Side-chain changes in a minibinder against a fungal alpha/beta hydrolase

The starting design was a 63-residue minibinder that lay with its first strand along a strand of the target and its second helix against a target helix. The target was an alpha/beta hydrolase protein from Agaricomycetes, possibly a single domain of it. All structures and effects on binding described here came from a predictive model, and none was measured.

Target sequence: MGGLDSSLYPGISPDIQVHSGFRDDQARTASEILQGVQTAMSKFGASSVTLVGHSLGAALSLLDSIYLPLQLPSGTTFQTILYGLPRVGNQAFANYVDANIHLTHINNLKDPVPIIPKKSFGYVNPSGEVHIRETGGWAACPGQDNPSTKCIVGDVPNVIMGDVPNHYGPYNGIEMYC

Starting design: MKYELSLTKIPPSPKEIYTSSPDNLLELVEELEKKQKKDPKIKSLSVVLKDGTKVILSLKEVN

Structure prediction before any mutation:
């Protein structure tokens, strides 16, 4: 793990540590994402932005959810909805997300991606999980890394118990890859 | 205020990588505006960025 770049994330605590691969990937596109969002807000008269992502795109979108509010006018509102989100950062990161980001992250069936990297490596999922169960129902999963068997951590205690195809959907009838 | 924005990131399919146009997000925003002026029913457009991530920009009308 590594810290966030203070030039991209002004005022961010150095205690926040994130997956260095996700950090470096987001940093490579940060300026283009910011400029594009600013231009789109101006051209389409928008002050509300919803961020959506799947898999790696979910991890990058979560980082954008921290980055963009720090760069955009304070009147801009954000909502973030992620699918198959892997763990991105440490306890301090998850706490920051819980306190500052309007996040829902949706985990499908027995997808093993949301339980990696392991908690034993210091990774923590933020709150806001919704788990789509094999019964076709949804479970709201309060708190960080909810251990209930109705939630992804309890349902998939390790990657061997997971079912990788579930990562690719459908998510309750919605396809991610066409 | 007319629209809310949605920005979606997903890994692209191999087909989309070979057929993507425009080739950056700023051009995508400009092209979406141009297309929407001709046909207001068009609400989204996508691009594959240099890092291989597919980005979909979508508009939702606000009452």
């Amino acid at each position: 793990m590594g810290g966030l770049d203070s030039s991209l994330y002004p005022g961010i605590s150095p205690d926040i540590q994130v997956h260095s691969g996700f950090r470096d990937d987001q940093a490579r596109t940060a300026s283009e994402i910011l400029q594009g969002v600013q231009t789109a807000m101006s051209k389409f008269g928008a002050s509300s932005v919803t961020l959506v992502g799947h898999s790696l795109g979910a991890a990058l979108s979560l980082l954008d959810s921290i980055y963009l509010p720090l760069q955009l006018p304070s009147g801009t509102t954000f909502q973030t909805i992620l699918y198959g989100l892997p763990r991105v950062g440490n306890q301090a990161f998850a706490n920051y997300v819980d306190a500052n980001i309007h996040l829902t992250h949706i985990n499908n069936l027995k997808d093993p991606v949301p339980i990696i990297p392991k908690k034993s490596f210091g990774y923590v999922n933020p709150s806001g999980e919704v788990h789509i169960r094999e019964t076709g129902g949804w479970a709201a999963c309060p708190g960080q890394d909810n251990p209930s068997t109705k939630c992804i951590v309890g349902d998939v205690p390790n990657v061997i118990m997971g079912d990788v195809p579930n990562h690719y959907g459908p998510y309750n009838g919605i396809e991610m890859y066409c | 205020m007319k629209y809310e924005l949605s920005l979606t990131k997903i890994p692209p399919s191999p087909k989309e990588i070979y057929t993507s146009s425009p080739d950056n997000l700023l051009e995508l925003v400009e092209e979406l505006e141009k297309k929407q002026k001709k046909d207001p029913k068009i609400k989204s457009l996508s691009v594959v960025l240099k890092d291989g991530t597919k980005v979909i920009l979508s508009l939702k009308e606000v009452n």

In the first strand, binder L5, L7 and K9 made backbone hydrogen bonds with target S48, T50, V52 and H54. The side chain of L5 sat among target A40, M41, F44, A46 and V49, that of L7 met target I33 and L51, and K9 formed a salt bridge with target D64. From the second helix, binder L25, L26 and V29 covered the target helix between E32 and A40, while binder E33 paired with target K43. Binder Y3, L32, E33 and L59 gathered around target F44, and binder L49 and D51 rested against target T29.

Each variant was made from the working design, meaning the best one up to that point, and compared with it. Changed positions always refer to the binder.

Variant 1. In this model, D to N at position 51 appeared to leave the binder better at binding the target. The loop aspartate had rested against target T29, and the asparagine kept that contact while adding a hydrogen bond to target D25. Binder I10 also came to touch target Y177. An amide is about the size of a carboxylate but is neutral and can donate hydrogen bonds, so it probably made a better neighbour for the acidic D25. This became the working design.

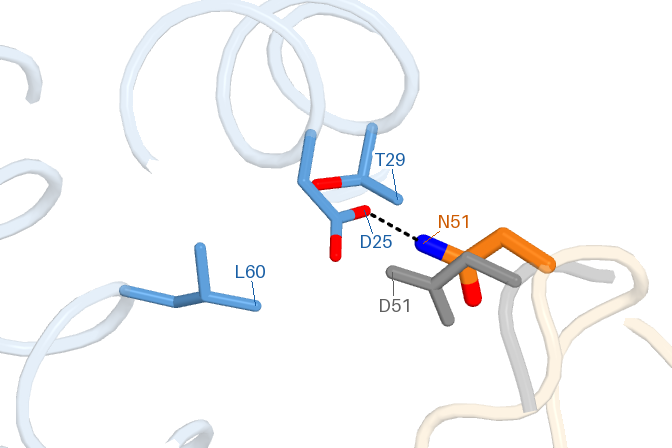
D to N at position 51 is shown with the old side chain in gray, the new one in orange and target D25, T29 and L60 in blue. In every panel, a dashed line is a polar contact in that particular model; the text follows the consensus of the predictions, so the two can differ.

Variant 2. Once K to Q at position 9 and T to I at position 53 were introduced, the binder was predicted to become a tighter binder. Q9 preserved the backbone pairing and the contact with target G57, lost touch with target I33, and replaced the salt bridge to target D64 with a hydrogen bond. Binder T53 had only grazed target L60, whereas isoleucine lay against target L56, G57 and L60, a nonpolar patch that plausibly suited it. Binder I10 and P11 also reached target H54 and S55, respectively. The two changes could not be credited separately, and both were carried forward.

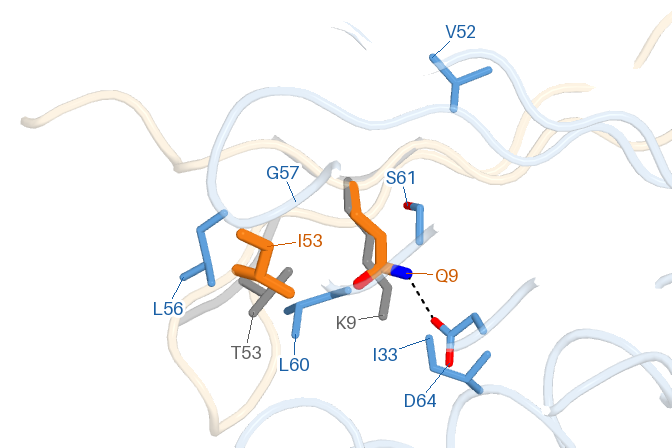
K to Q at position 9 and T to I at position 53 are shown with target I33, V52, L56, G57, L60, S61 and D64.

Variant 3. With K to Y at position 2 and E to P at position 30, the binder was expected to bind the target much less tightly. Tyrosine, like the lysine before it, only skimmed target F44 and G45. Proline gave up a marginal contact with target K43, and binder L5 parted from target F44. These small differences hardly explained the outcome. Proline lacks a backbone amide hydrogen and may have distorted the second helix, although it was not tested alone. Neither change was kept.

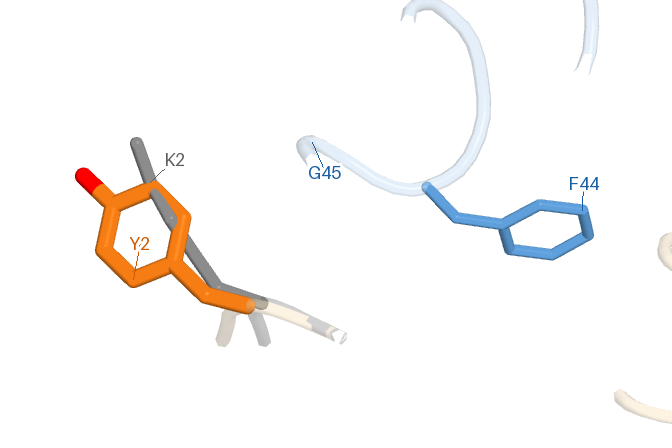
K to Y at position 2 is shown with target F44 and G45.

Variant 4. In this model, E to S at position 4 and V to Y at position 29 appeared to leave the binder far worse at binding the target. S4 hydrogen-bonded to target S48, which glutamate had scarcely reached. Binder V29 had fitted against target G36, T39, A40 and K43, but tyrosine met only A40 and F44. New contacts arose elsewhere, including a salt bridge from binder E30 to target K43, while binder Y3 lost its backbone hydrogen bond to target F44 and binder L5 left target F44 and V49. The ring may have been too large for the space between the helices. The working design stayed as it was.

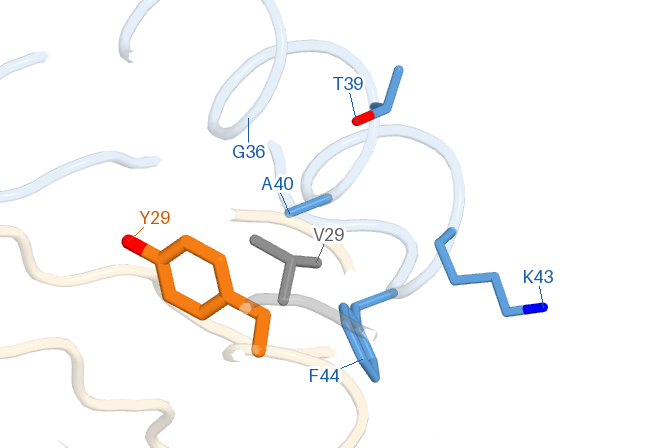
V to Y at position 29 is shown with target G36, T39, A40, K43 and F44.

Variant 5. Once E to Y at position 4 and L to M at position 59 were introduced, the modelled binder became a weaker binder. Y4 leaned more fully on target S48 than glutamate had, and M59 touched target F44 as leucine had. Binder L5 lost its contact with target V49. The contacts offered no clear cause for the decline, and both changes were dropped.

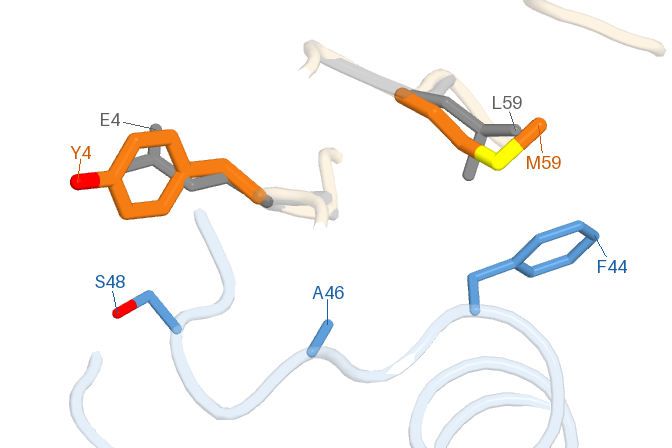
E to Y at position 4 and L to M at position 59 are shown with target F44, A46 and S48.

Variant 6. With L to R at position 25, the binder was predicted to bind the target far less tightly. Leucine had covered target E32, I33 and G36, and its backbone had hydrogen-bonded to E32. Arginine formed a salt bridge with E32 but gave up that hydrogen bond and the contacts with I33 and G36. Binder Y3 also lost its backbone bond to target F44, and binder L5 exchanged target M41 and F44 for V37. This single change suggested that a close nonpolar fit was worth more here than a charge pair. Leucine was retained.

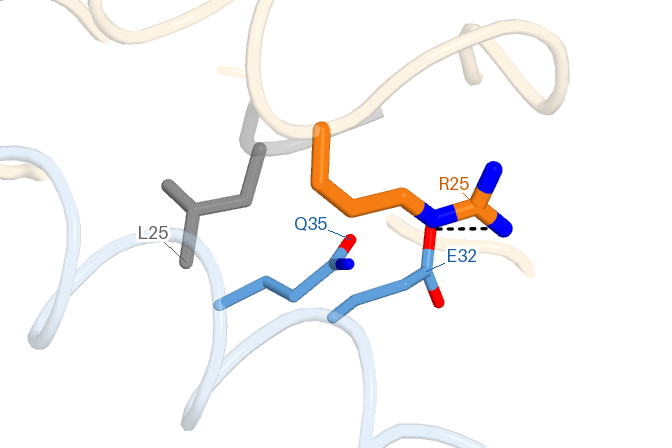
L to R at position 25 is shown with target E32 and Q35, the old binder being laid onto the new pose.

Variant 7. In this model, L to I at position 5 and S to T at position 6 appeared to leave the binder no better or worse at binding the target. I5 maintained the backbone pairing and the contacts with target A46 and V49, but no longer reached A40, M41 or F44. T6 settled against target T50 and V52, which serine had only brushed. Both new residues are beta-branched and suit strands, which may have offset the lost contacts. The pair was not adopted.

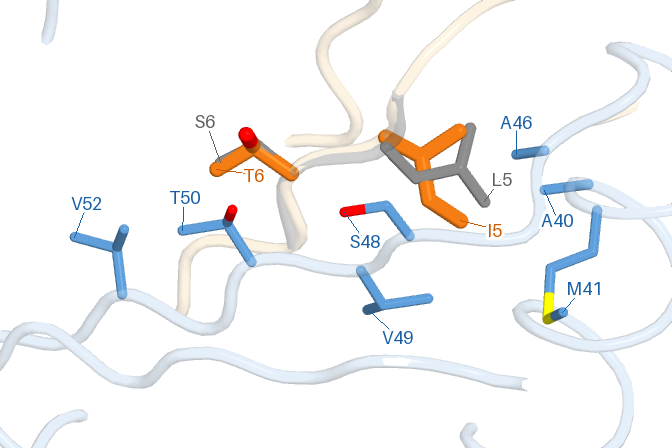
L to I at position 5 and S to T at position 6 are shown with target A40, M41, A46, S48, V49, T50 and V52.

Variant 8. Once L to I at position 7 and N to R at position 51 were introduced, predicted binding became weaker. I7 kept the strand pairing and the contact with target L51, but traded target I33 for V37. R51 stayed against target T29 and also touched target R28, bringing like charges together. Binder L49 gained a contact with target E32, while binder I53 withdrew from target L56 and G57. Either the altered shape at position 7 or repulsion at position 51 could have been responsible, and neither change was kept.

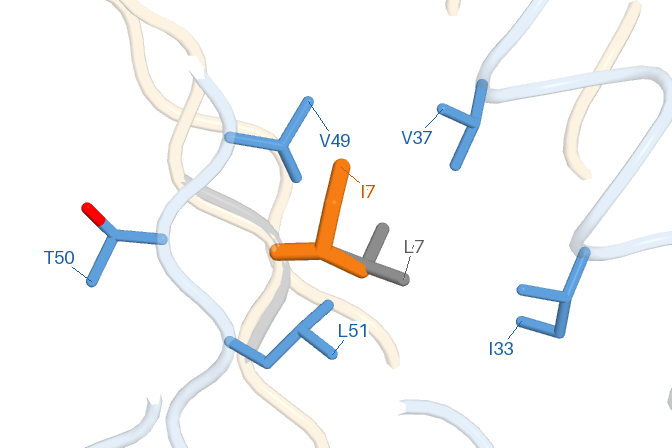
L to I at position 7 is shown with target I33, V37, V49, T50 and L51.

Variant 9. With D to L at position 23 and V to G at position 29, the binder was expected to bind the target less tightly. Neither residue at position 23 made a lasting contact. Glycine abandoned the valine's seat on the target helix and only grazed target K43 and F44. As in variant 4, binder Y3 lost its backbone bond and binder L5 left target F44 and V49. Together, these variants suggested that position 29 needed a side chain of moderate size, though each carried a second change. The working design was unchanged.

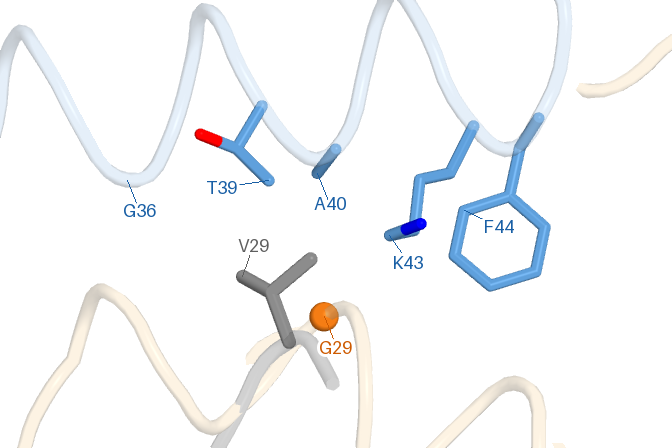
V to G at position 29 is shown with target G36, T39, A40, K43 and F44.

Variant 10. In this model, N to H at position 24 and E to K at position 33 appeared to leave the binder much worse at binding the target. Position 24 remained at the fringe of target E32. Binder K33 still touched target F44, but a hydrogen bond to the backbone of target K43 replaced the glutamate's salt bridge. Binder V29 lost contact with K43, and binder Y3 and L5 loosened at F44. Turning an attractive charge pair into adjacent lysines was the likelier cause. Both changes were discarded.

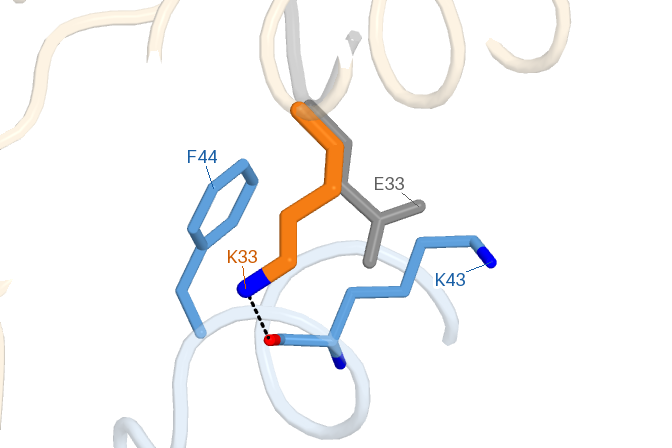
E to K at position 33 is shown with target K43 and F44.

Variant 11. Once L to F at position 26 and L to A at position 57 were introduced, the binder was predicted to become a far weaker binder. Binder L26 had rested on target Q35, whereas phenylalanine met T39. Alanine fell short of target A40, which binder L57 had touched. The first strand gained contacts with target V37, A46 and T50, but binder L5 left target M41 and F44, and binder Y3 lost its backbone bond. Added bulk at one site or a gap at the other may have unsettled the fit. Both leucines were retained.

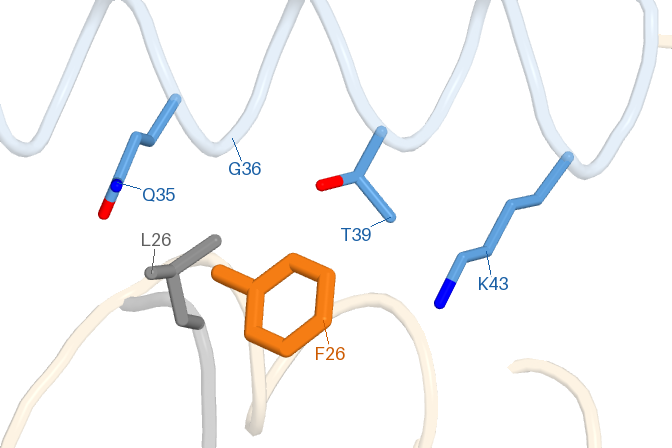
L to F at position 26 is shown with target Q35, G36, T39 and K43.

Variant 12. With T to V at position 8, the modelled binder appeared to bind the target about as tightly. These similarly shaped residues both lay against target V52, which implied that the threonine hydroxyl mattered little. Binder L5 parted from target F44 and binder L26 from target Q35 without evident cost, so the loss of the L5 contact alone was unlikely to explain the earlier declines. Threonine stayed.

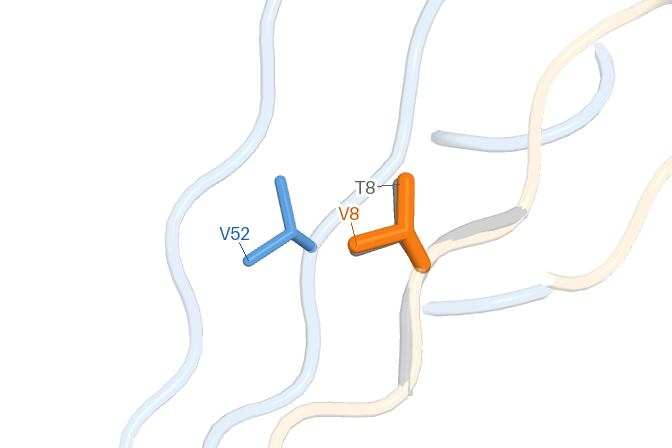
T to V at position 8 is shown with target V52.

Variant 13. In this model, L to Q at position 7 and N to Y at position 51 appeared to leave the binder far worse at binding the target. The binder shifted on the target, and Q7 retained neither the leucine's contacts with target I33 and L51 nor its backbone bonds to T50 and V52. Y51 still touched target T29, while binder L5 left target M41, F44 and A46. A polar amide at a nonpolar site in the middle of the paired strand was the more plausible cause, although it was not isolated. Neither change was carried forward.

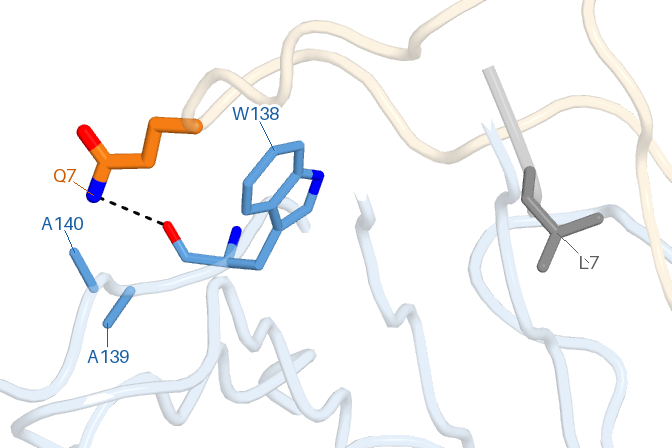
L to Q at position 7 is shown with target W138, A139 and A140, the old binder being laid onto the new pose.

Variant 14. Once E to D at position 4 and P to T at position 11 were introduced, predicted binding became tighter. The shorter D4 rested against target S48, which glutamate had only skimmed. T11 gave up the proline's contact with target S55, and binder I10 left target H54. The contacts did not account for the gain, particularly as serine and tyrosine at position 4 had also reached S48 in variants that fared worse. Both changes entered the working design.

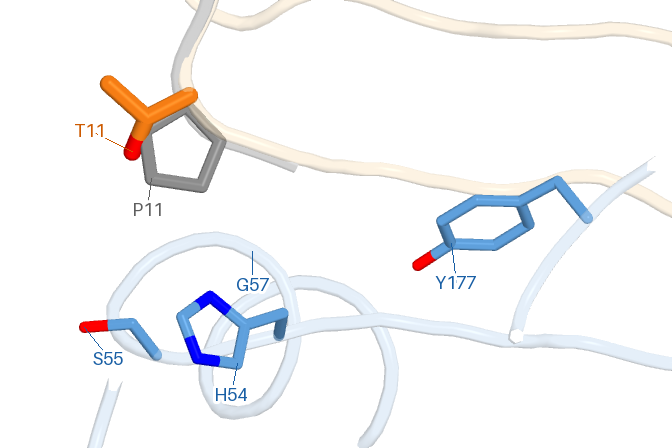
P to T at position 11 is shown with target H54, S55, G57 and Y177.

Variant 15. With L to I at position 5 and S to T at position 6, now applied to the updated working design, the binder was expected to bind the target just as tightly. As before, I5 held the backbone pairing but lost target A40, M41 and F44, and T6 lay against target T50 and V52. The pair was again set aside.

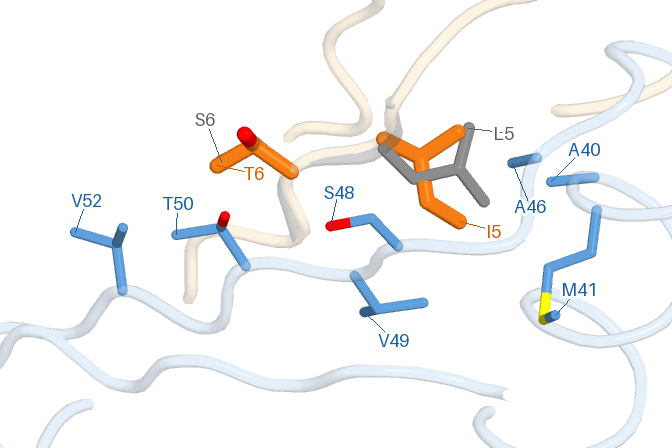
L to I at position 5 and S to T at position 6 are shown with target A40, M41, A46, S48, V49, T50 and V52.

Variant 16. In this model, L to I at position 5 and P to K at position 14 appeared to leave the binder neither better nor worse at binding the target. Position 14, in the first helix, made no persistent target contact with either residue. I5 again kept its backbone bonds and its contacts with target A46 and V49. Because T6 was absent, isoleucine seemed to be tolerated without help from that neighbour. The working design was retained.

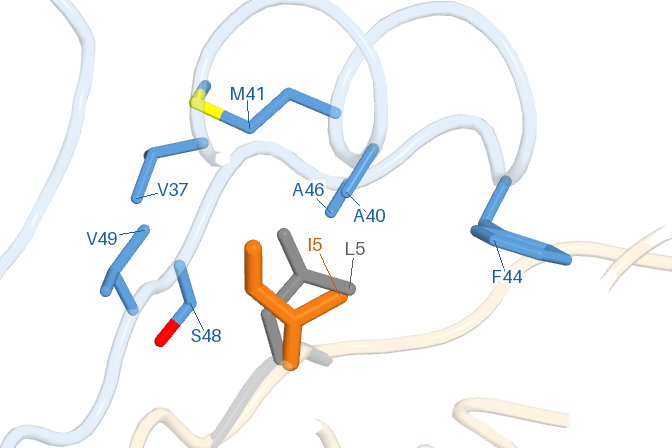
L to I at position 5 is shown with target V37, A40, M41, F44, A46, S48 and V49.

Variant 17. Once L to F at position 5 and L to Y at position 57 were introduced, the binder was predicted to become a much weaker binder. The model could not place it reliably, so no new contacts could be assigned. Both leucines had touched target A40, and two aromatic rings may have overcrowded that region. Neither change was kept.

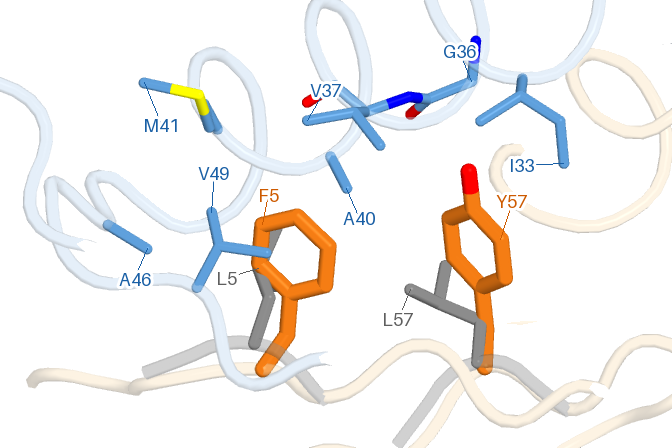
L to F at position 5 and L to Y at position 57 are shown with target I33, G36, V37, A40, M41, A46 and V49.

The best design overall was variant 14, which combined D4, Q9, T11, N51 and I53. It was predicted to bind far better than the starting design, and its interface was modelled with confidence. In that model, binder N51 touched target T29 without the earlier hydrogen bond to D25, and binder I53 touched only target G57, so some contacts seen along the way had not persisted.

Final design: MKYDLSLTQITPSPKEIYTSSPDNLLELVEELEKKQKKDPKIKSLSVVLKNGIKVILSLKEVN

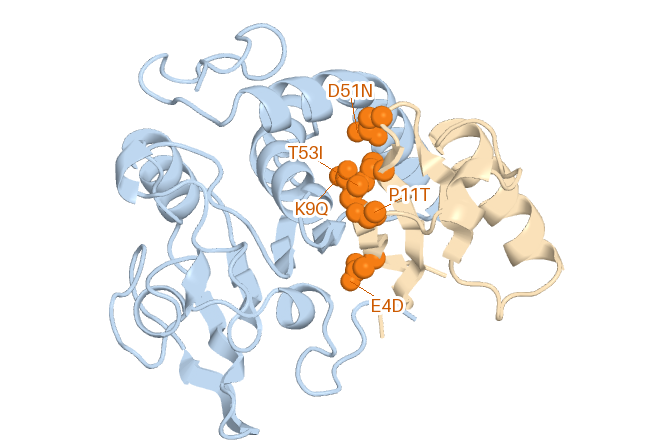
The whole final complex is shown with the target in pale blue, the binder in pale orange and the side chains that differ from the start as orange spheres.

For this target, the predictions favored a binder strand paired along target S48 to H54, with leucine or isoleucine at binder position 5, leucine at 7, and threonine or valine at 8. Against the target helix, they favored leucine at binder position 25, a compact valine at 29 and glutamate at 33 opposite target K43. Leucines remained at binder positions 26, 32, 57 and 59, with L32 and L59 joining Y3 around target F44. Neutral asparagine was preferred to aspartate at binder position 51, while glutamine at 9 with isoleucine at 53, and aspartate at 4 with threonine at 11, were favored as pairs.

The clearest change to avoid was arginine at binder position 25. On the less certain evidence of paired changes, the predictions also argued against aromatic rings at binder positions 5, 26, 29 and 57, very small residues at 29 and 57, a polar residue at 7, proline within the second helix, and positive charges facing target K43 or R28.